# Fitting a nanobody to an AsnC/Lrp family protein

The starting design was a 122-residue nanobody set against a largely helical face of its target, a transcription regulator containing an AsnC/Lrp ligand-binding domain, from unclassified Theionarchaea. All structures and binding outcomes here were computed rather than measured.

Target (possibly one domain of the protein): MIKVFVILRTDCPDIYECADKATHVPGVIRSVPLYGEGDIMIEMLVKDLRQLKVRNRLLRVNPLVKNTQTFICMDEVKE

Starting nanobody: QVQLQESGGGLVQPGGSLRLSCSASGSSINNYLMGWYRQALGKQRELVANIFNSGYTNYIDSVKGRFTISRDNAKNMVYLQMNSLKPEDTAVYFCNAQDTSDDAIDDDAYYWGQGTQVTVSS

Computed backbone of the complex, before any changes:
């Protein structure tokens, strides 16, 4: 499994509602509204990059999501 | 695979109502994000509304409060109730299914109906 973070840039009037809607996309572990205007951080697990493409499309089916930026995680720092 | 067939379009006066139906066959819609899109003459196809199996919905601003999308998974049906219709709603309406399963691949994730015409004319 590959861990990714996706930053959603949104026009959501209720950012908590939009963050909750994003949790219905398969593989989403957390959906966290960020300070600042309209941004949501998505943490998710995907099995490969092809599945990542499908999951990112599903994050954008809400028309209030205007842009996504995806970060694929390296190994975590231990200690 | 899923095949989609729309019905319920027609001619209606401004302020009127129509209910569109989308009948799915070939597969259950359980794992599909279902949606309605429309295409007016000379314009690009645009989302109208969609609905997850969980019941969560999205609407474009121009139809909020007037249109309601719903689904009946037992009957393999999706509906769009359109109230307070305006001339601007005139378009061909398309049913859409997007596979949300873990095994979905991007090129096979989309299915479209043939469309049904809605005309709102005074």
């Amino acid at each position: 499994m590959i861990k990714v973070f996706v930053i959603l840039r949104t026009d959501c009037p209720d950012i908590y509602e939009c963050a909750d809607k994003a949790t219905h996309v398969p593989g989403v572990i957390r959906s966290v509204p960020l300070y600042g205007e309209g941004d949501i951080m998505i943490e998710m697990l995907v099995k490969d990059l092809r599945q990542l493409k499908v999951r990112n499309r599903l994050l954008r089916v809400n028309p209030l999501v205007k842009n996504t930026q995806t970060f694929i995680c390296m190994d975590e720092v231990k200690e | 695979q899923v095949q989609l067939q729309e019905s319920g379009g027609g001619l209606v006066q401004p302020g009127g109502s129509l209910r569109l139906s989308c009948s799915a066959s070939g597969s259950s819609i359980n794992n599909y994000l279902m949606g309605w899109y429309r295409q007016a003459l000379g314009k690009q196809r645009e989302l109208v509304a969609n609905i997850f199996n969980s019941g969560y919905t999205n609407y474009i601003d121009s139809v909020k409060g007037r249109f309601t999308i719903s689904r009946d998974n037992a009957k393999n049906m999706v509906y769009l109730q359109m109230n307070s219709l305006k001339p601007e709603d005139t378009a061909v309406y398309f049913c859409n299914a997007q596979d949300t399963s873990d095994d979905a691949i991007d090129d096979d994730a989309y299915y479209w109906g043939q469309g049904t015409q809605v005309t709102v004319s005074s």

Numbering runs sequentially along each chain. In the binder's CDR2, Phe52, Ser54, Tyr56 and Thr57 covered target Asp20, Lys21 and His24, while Asn50 hydrogen-bonded to the backbone of target Val61. CDR3 reached target Arg50, Arg55, Arg57 and Leu58. Each mutant was built on the best design so far, called the reference, and compared with it.

## N50V+A104W

N50V+A104W yielded a binder predicted to grip far less firmly than the start. Valine cannot make Asn50's hydrogen bond to target Val61, and tryptophan added bulk where Ala104 had grazed target Val54. The mutant could not be placed reliably, and either substitution might have been responsible.

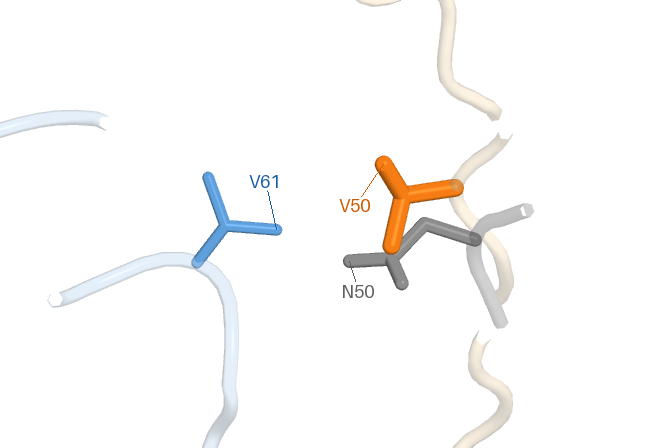
N50V beside target Val61, with the old side chain gray, the new one orange and the target blue. In every panel, a dashed line is a polar contact in that particular model; a bond that most other predictions lack is treated as absent in the text.

## Y56T+Q98E+D103S+Y110R

Y56T+Q98E+D103S+Y110R was predicted to benefit binding and became the reference. Binder Glu98 formed a salt bridge with target Arg57, which glutamine had only brushed. Thr56 gave up tyrosine's hydrogen bond to target Asp20 for one to His24, and Ser103 stayed peripheral. The salt bridge may have offset Arg110, which lost tyrosine's hydrogen bond to target Arg57 and put a like charge beside it.

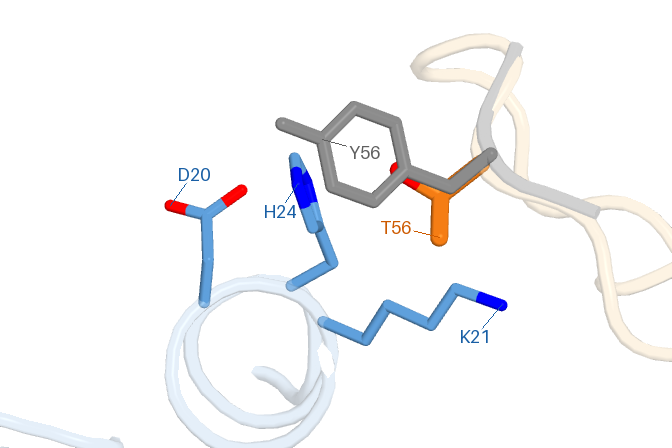
Y56T beside target Asp20, Lys21 and His24.

## T57L+E98D+I105L+R110K

With T57L+E98D+I105L+R110K, the predicted hold was far looser. No dependable complex emerged. Aspartate is shorter than glutamate, so binder Asp98 may have fallen short of target Arg57, though the other substitutions could also have mattered.

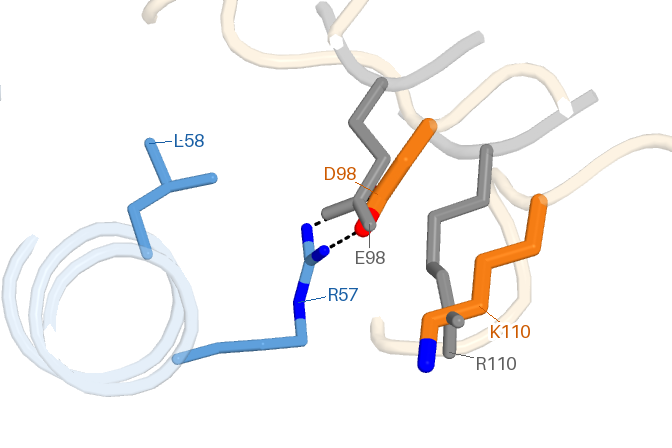
E98D and R110K near target Arg57 and Leu58.

## T56Y+A104P+I105S+A109G

The modelled interaction suffered with T56Y+A104P+I105S+A109G. Binder Tyr56 regained target Asp20, Pro104's backbone hydrogen-bonded to target Arg50, and Asp108 paired with target Lys53. The binder lost Thr56's hydrogen bond to target His24 and Asn50's packing against target Val61. These mixed contacts did not explain the decline.

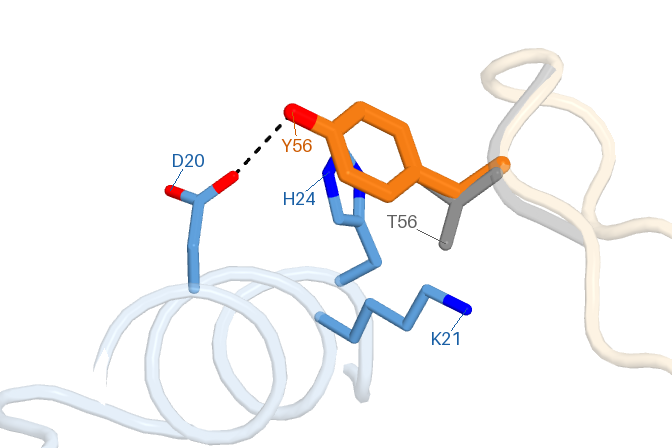
T56Y beside target Asp20, Lys21 and His24.

## L33R+T57F

When L33R+T57F was made, the nanobody was predicted to bind far worse. Its Arg33 kept leucine's contact with target Val61 and reached Leu58, plausibly at the cost of setting a charge against hydrophobic side chains. Phe57 kept the backbone hydrogen bond to target Lys21, but binder Leu47 and Phe52 lost their packing against target Pro63 and His24, respectively.

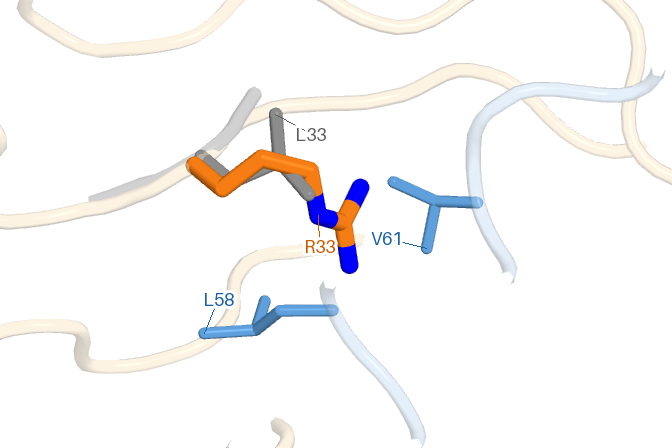
L33R beside target Leu58 and Val61.

## D102L+A104Q

The D102L+A104Q mutant was expected to bind more weakly than the reference. Leucine lay against target Pro26 but could not replace Asp102's salt bridge to target Arg55, and a backbone hydrogen bond to target Lys47 also went. Those losses were a plausible cause, as binder Gln104 only skimmed target Gln51.

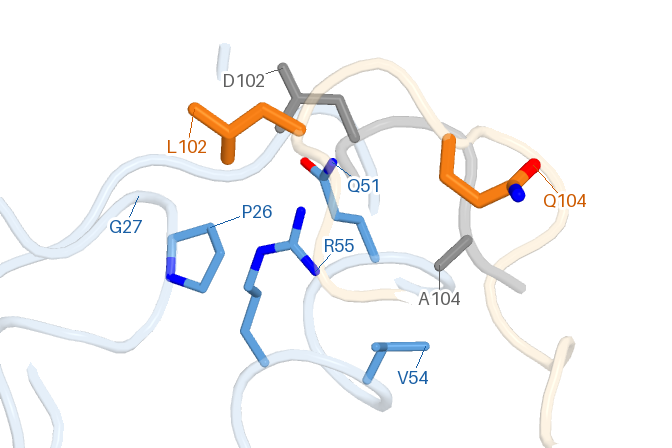
D102L and A104Q near target Pro26, Gln51 and Arg55.

## F52Y+T100F

F52Y+T100F yielded a binder predicted to grip more firmly, and it became the reference. Binder Thr100 had touched target Pro26 and Leu58, and the larger phenyl ring reached His24 and Val25 as well, probably covering this largely nonpolar patch better. Binder Tyr52 kept a ring against target His24 and Val61. Neither substitution was tested alone.

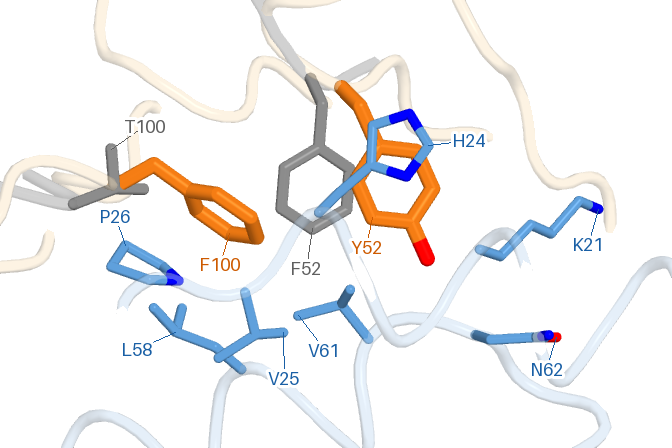
F52Y and T100F among target His24, Val25, Pro26, Leu58 and Val61.

## T56Y+A104P

T56Y+A104P was computed to be beneficial and was carried forward. Binder Tyr56 stretched along target Glu17, Asp20, Lys21 and His24, covering more helix than threonine had and hydrogen-bonding to Asp20. Pro104 made little contact, but nearby Asp107 gained a hydrogen bond to target Gln51 while Asp102 lost its salt bridge. Both substitutions had appeared in a losing mutant, so context evidently mattered.

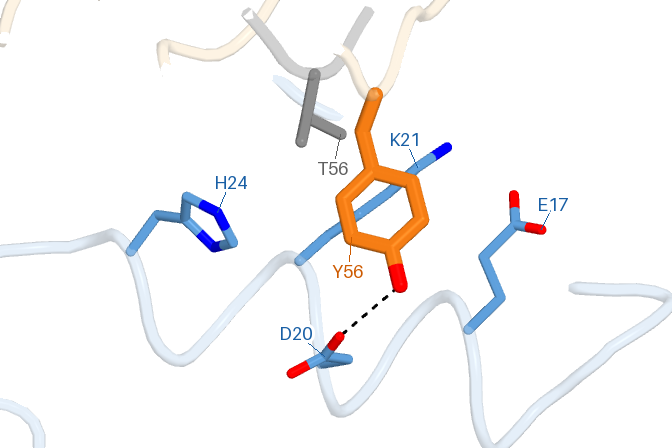
T56Y along target Glu17, Asp20, Lys21 and His24.

## N50L+Y56F

The predicted effect of N50L+Y56F was a far looser hold. Each substitution removed a hydrogen-bonding group from the binder: Asn50's amide, which had met target Val61, and Tyr56's hydroxyl, near target Asp20. Without a trustworthy structure, the cost of each remained unknown.

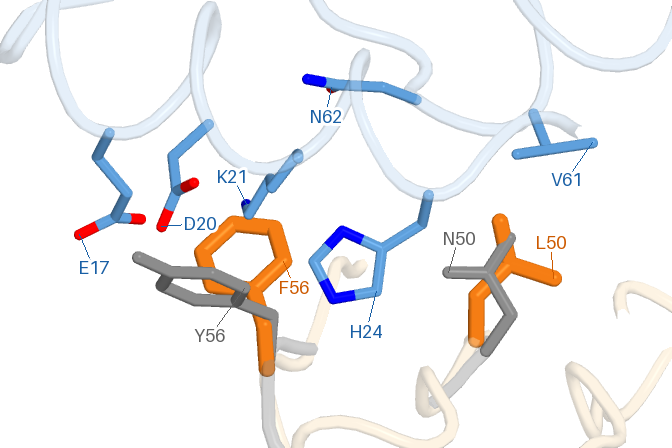
N50L and Y56F, overlaid on the reference pose, near target Asp20, His24 and Val61.

## Y52E+S54G+Y56D+D108W

The computed interaction suffered badly with Y52E+S54G+Y56D+D108W, and no convincing arrangement was found. Two binder rings became acids near target Glu17 and Asp20, probably trading packing for repulsion. The side chains that had bonded to target His24 (binder Ser54) and Arg57 (binder Asp108) were also gone.

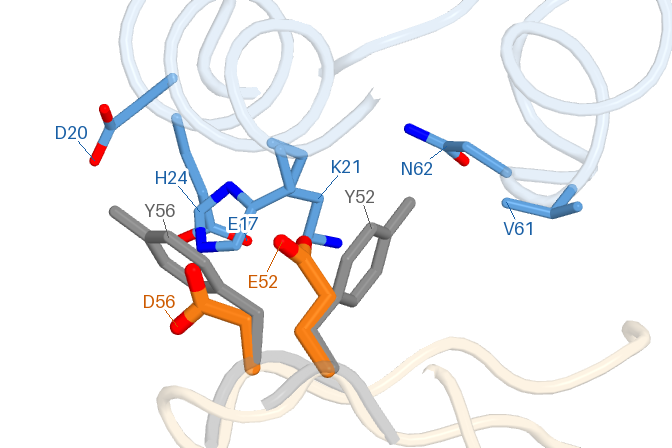
Y52E and Y56D, overlaid on the reference pose, near target Glu17, Asp20, Lys21 and His24.

## I105T+A109G

Once I105T+A109G was made, the nanobody was predicted to bind better, giving a new reference. Neither position had held a steady contact, and the new residues only grazed target Arg50 and Arg57. The benefit may have come through loop shape: binder Asp102 recovered its salt bridge to target Arg55, and Asp108 added a backbone hydrogen bond to target Arg57, although Asp107 let go of target Gln51.

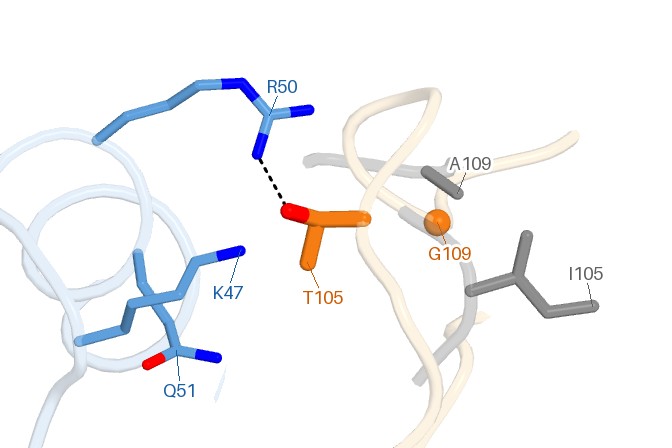
I105T and A109G near target Lys47, Arg50 and Gln51, with the old binder overlaid on the new pose.

## Y52L+F100T

The Y52L+F100T mutant was expected to bind far more weakly. Binder Leu52 scarcely reached target His24 and Val61, while Thr100 kept target Leu58 but lost His24 and Val25. The nanobody shifted and its Ser54 also left His24, suggesting that one or both rings had helped seat it.

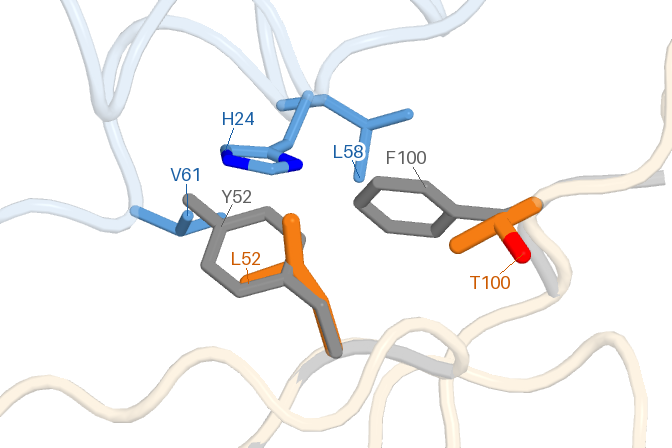
Y52L and F100T near target His24, Leu58 and Val61, with the old binder overlaid on the new pose.

## Y52H+E98F+F100N+D102W

Y52H+E98F+F100N+D102W yielded a far weaker predicted grip and no reliable placement. The binder lost the acids that had paired with target Arg55 and Arg57, and its residues beside target His24 became smaller and more polar. Both charge pairing and packing probably suffered.

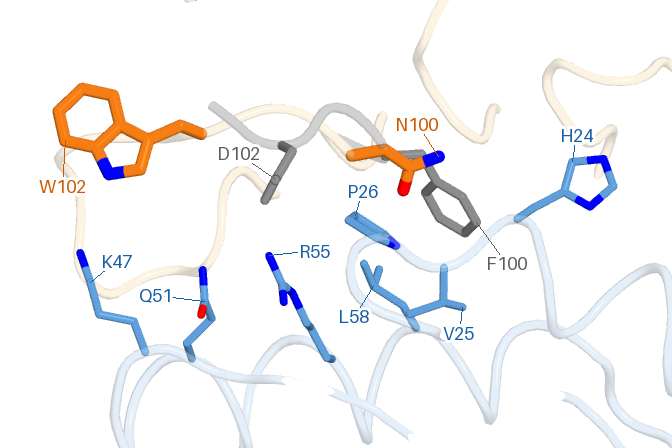
F100N and D102W, overlaid on the reference pose, near target His24, Pro26, Arg55 and Leu58.

## T57V+R110K

T57V+R110K was predicted to be highly detrimental, leaving the binding geometry uncertain. The old contacts offered little explanation, since binder Thr57 had held target Lys21 through its backbone, and lysine preserved Arg110's charge beside target Arg57.

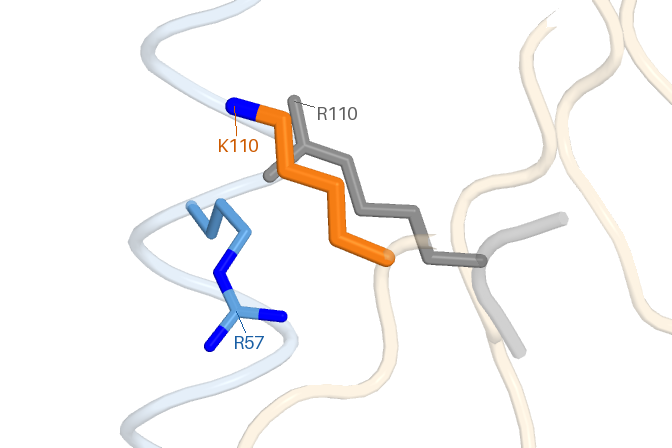
R110K beside target Arg57.

## Y52W+Y56W+T105Y+R110I

With Y52W+Y56W+T105Y+R110I, the modelled hold was far looser. Tryptophans may have been too bulky where the binder's tyrosines had lain against target Lys21 and His24. No credible complex was available to check this, and the CDR3 substitutions could have contributed.

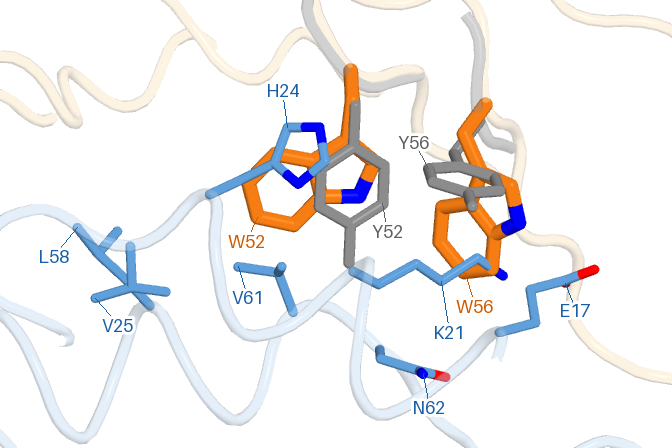
Y52W and Y56W, overlaid on the reference pose, near target Glu17, Lys21, His24 and Val61.

## Y56F+D99E+T105I+D108W

The predicted interaction suffered greatly with Y56F+D99E+T105I+D108W. Binder Phe56 stayed against the helix but lost target Glu17 and the hydrogen bond to Asp20. Trp108 met target Val54 and Leu58, giving up aspartate's salt bridge and backbone hydrogen bond to Arg57. Binder Glu99 and Ile105 made no lasting contact, so the lost polar bonds seemed the likelier cause.

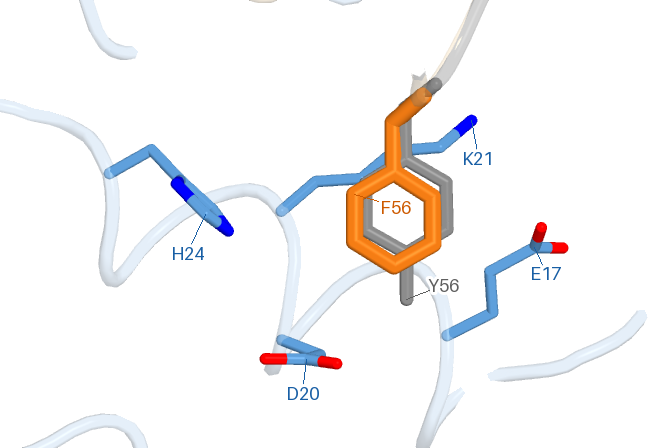
Y56F along target Glu17, Asp20, Lys21 and His24.

## The best design and what the target wants

The best design was the reference left by I105T+A109G, predicted to bind far better than the start through a confidently modelled interface. It carried F52Y+Q98E+T100F+D103S+A104P+I105T+A109G+Y110R, with Tyr56 restored.

Final nanobody: QVQLQESGGGLVQPGGSLRLSCSASGSSINNYLMGWYRQALGKQRELVANIYNSGYTNYIDSVKGRFTISRDNAKNMVYLQMNSLKPEDTAVYFCNAEDFSDSPTDDDGRYWGQGTQVTVSS

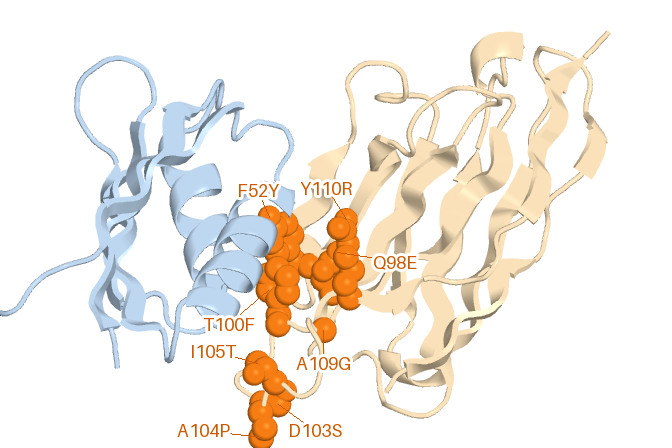
The final complex, with the target pale blue, the binder pale orange and side chains that differ from the start as orange spheres.

The predictions favored aromatic rings at binder positions 52, 56 and 100, around target His24. Tyr52 extended to target Val61, Phe100 to target Val25 and Leu58, and Tyr56 hydrogen-bonded to target Asp20, though threonine had served at 56 in earlier references. They also favored CDR3 acids facing the target's arginines: Glu98 and Asp108 at Arg57, and Asp102 at Arg55. The binder's Pro104, Thr105 and Gly109 arrived with improvements despite little direct contact, perhaps by shaping the loop.

The predictions disfavored mutants that removed those acids, put phenylalanine at 56, or replaced the binder's Tyr52 and Tyr56 with acids or tryptophans. Every mutant altering binder Leu33, Asn50, Ser54 or Thr57 also fared far worse. Because substitutions always came in groups, these positions looked prudent to keep, but none was shown to be essential alone.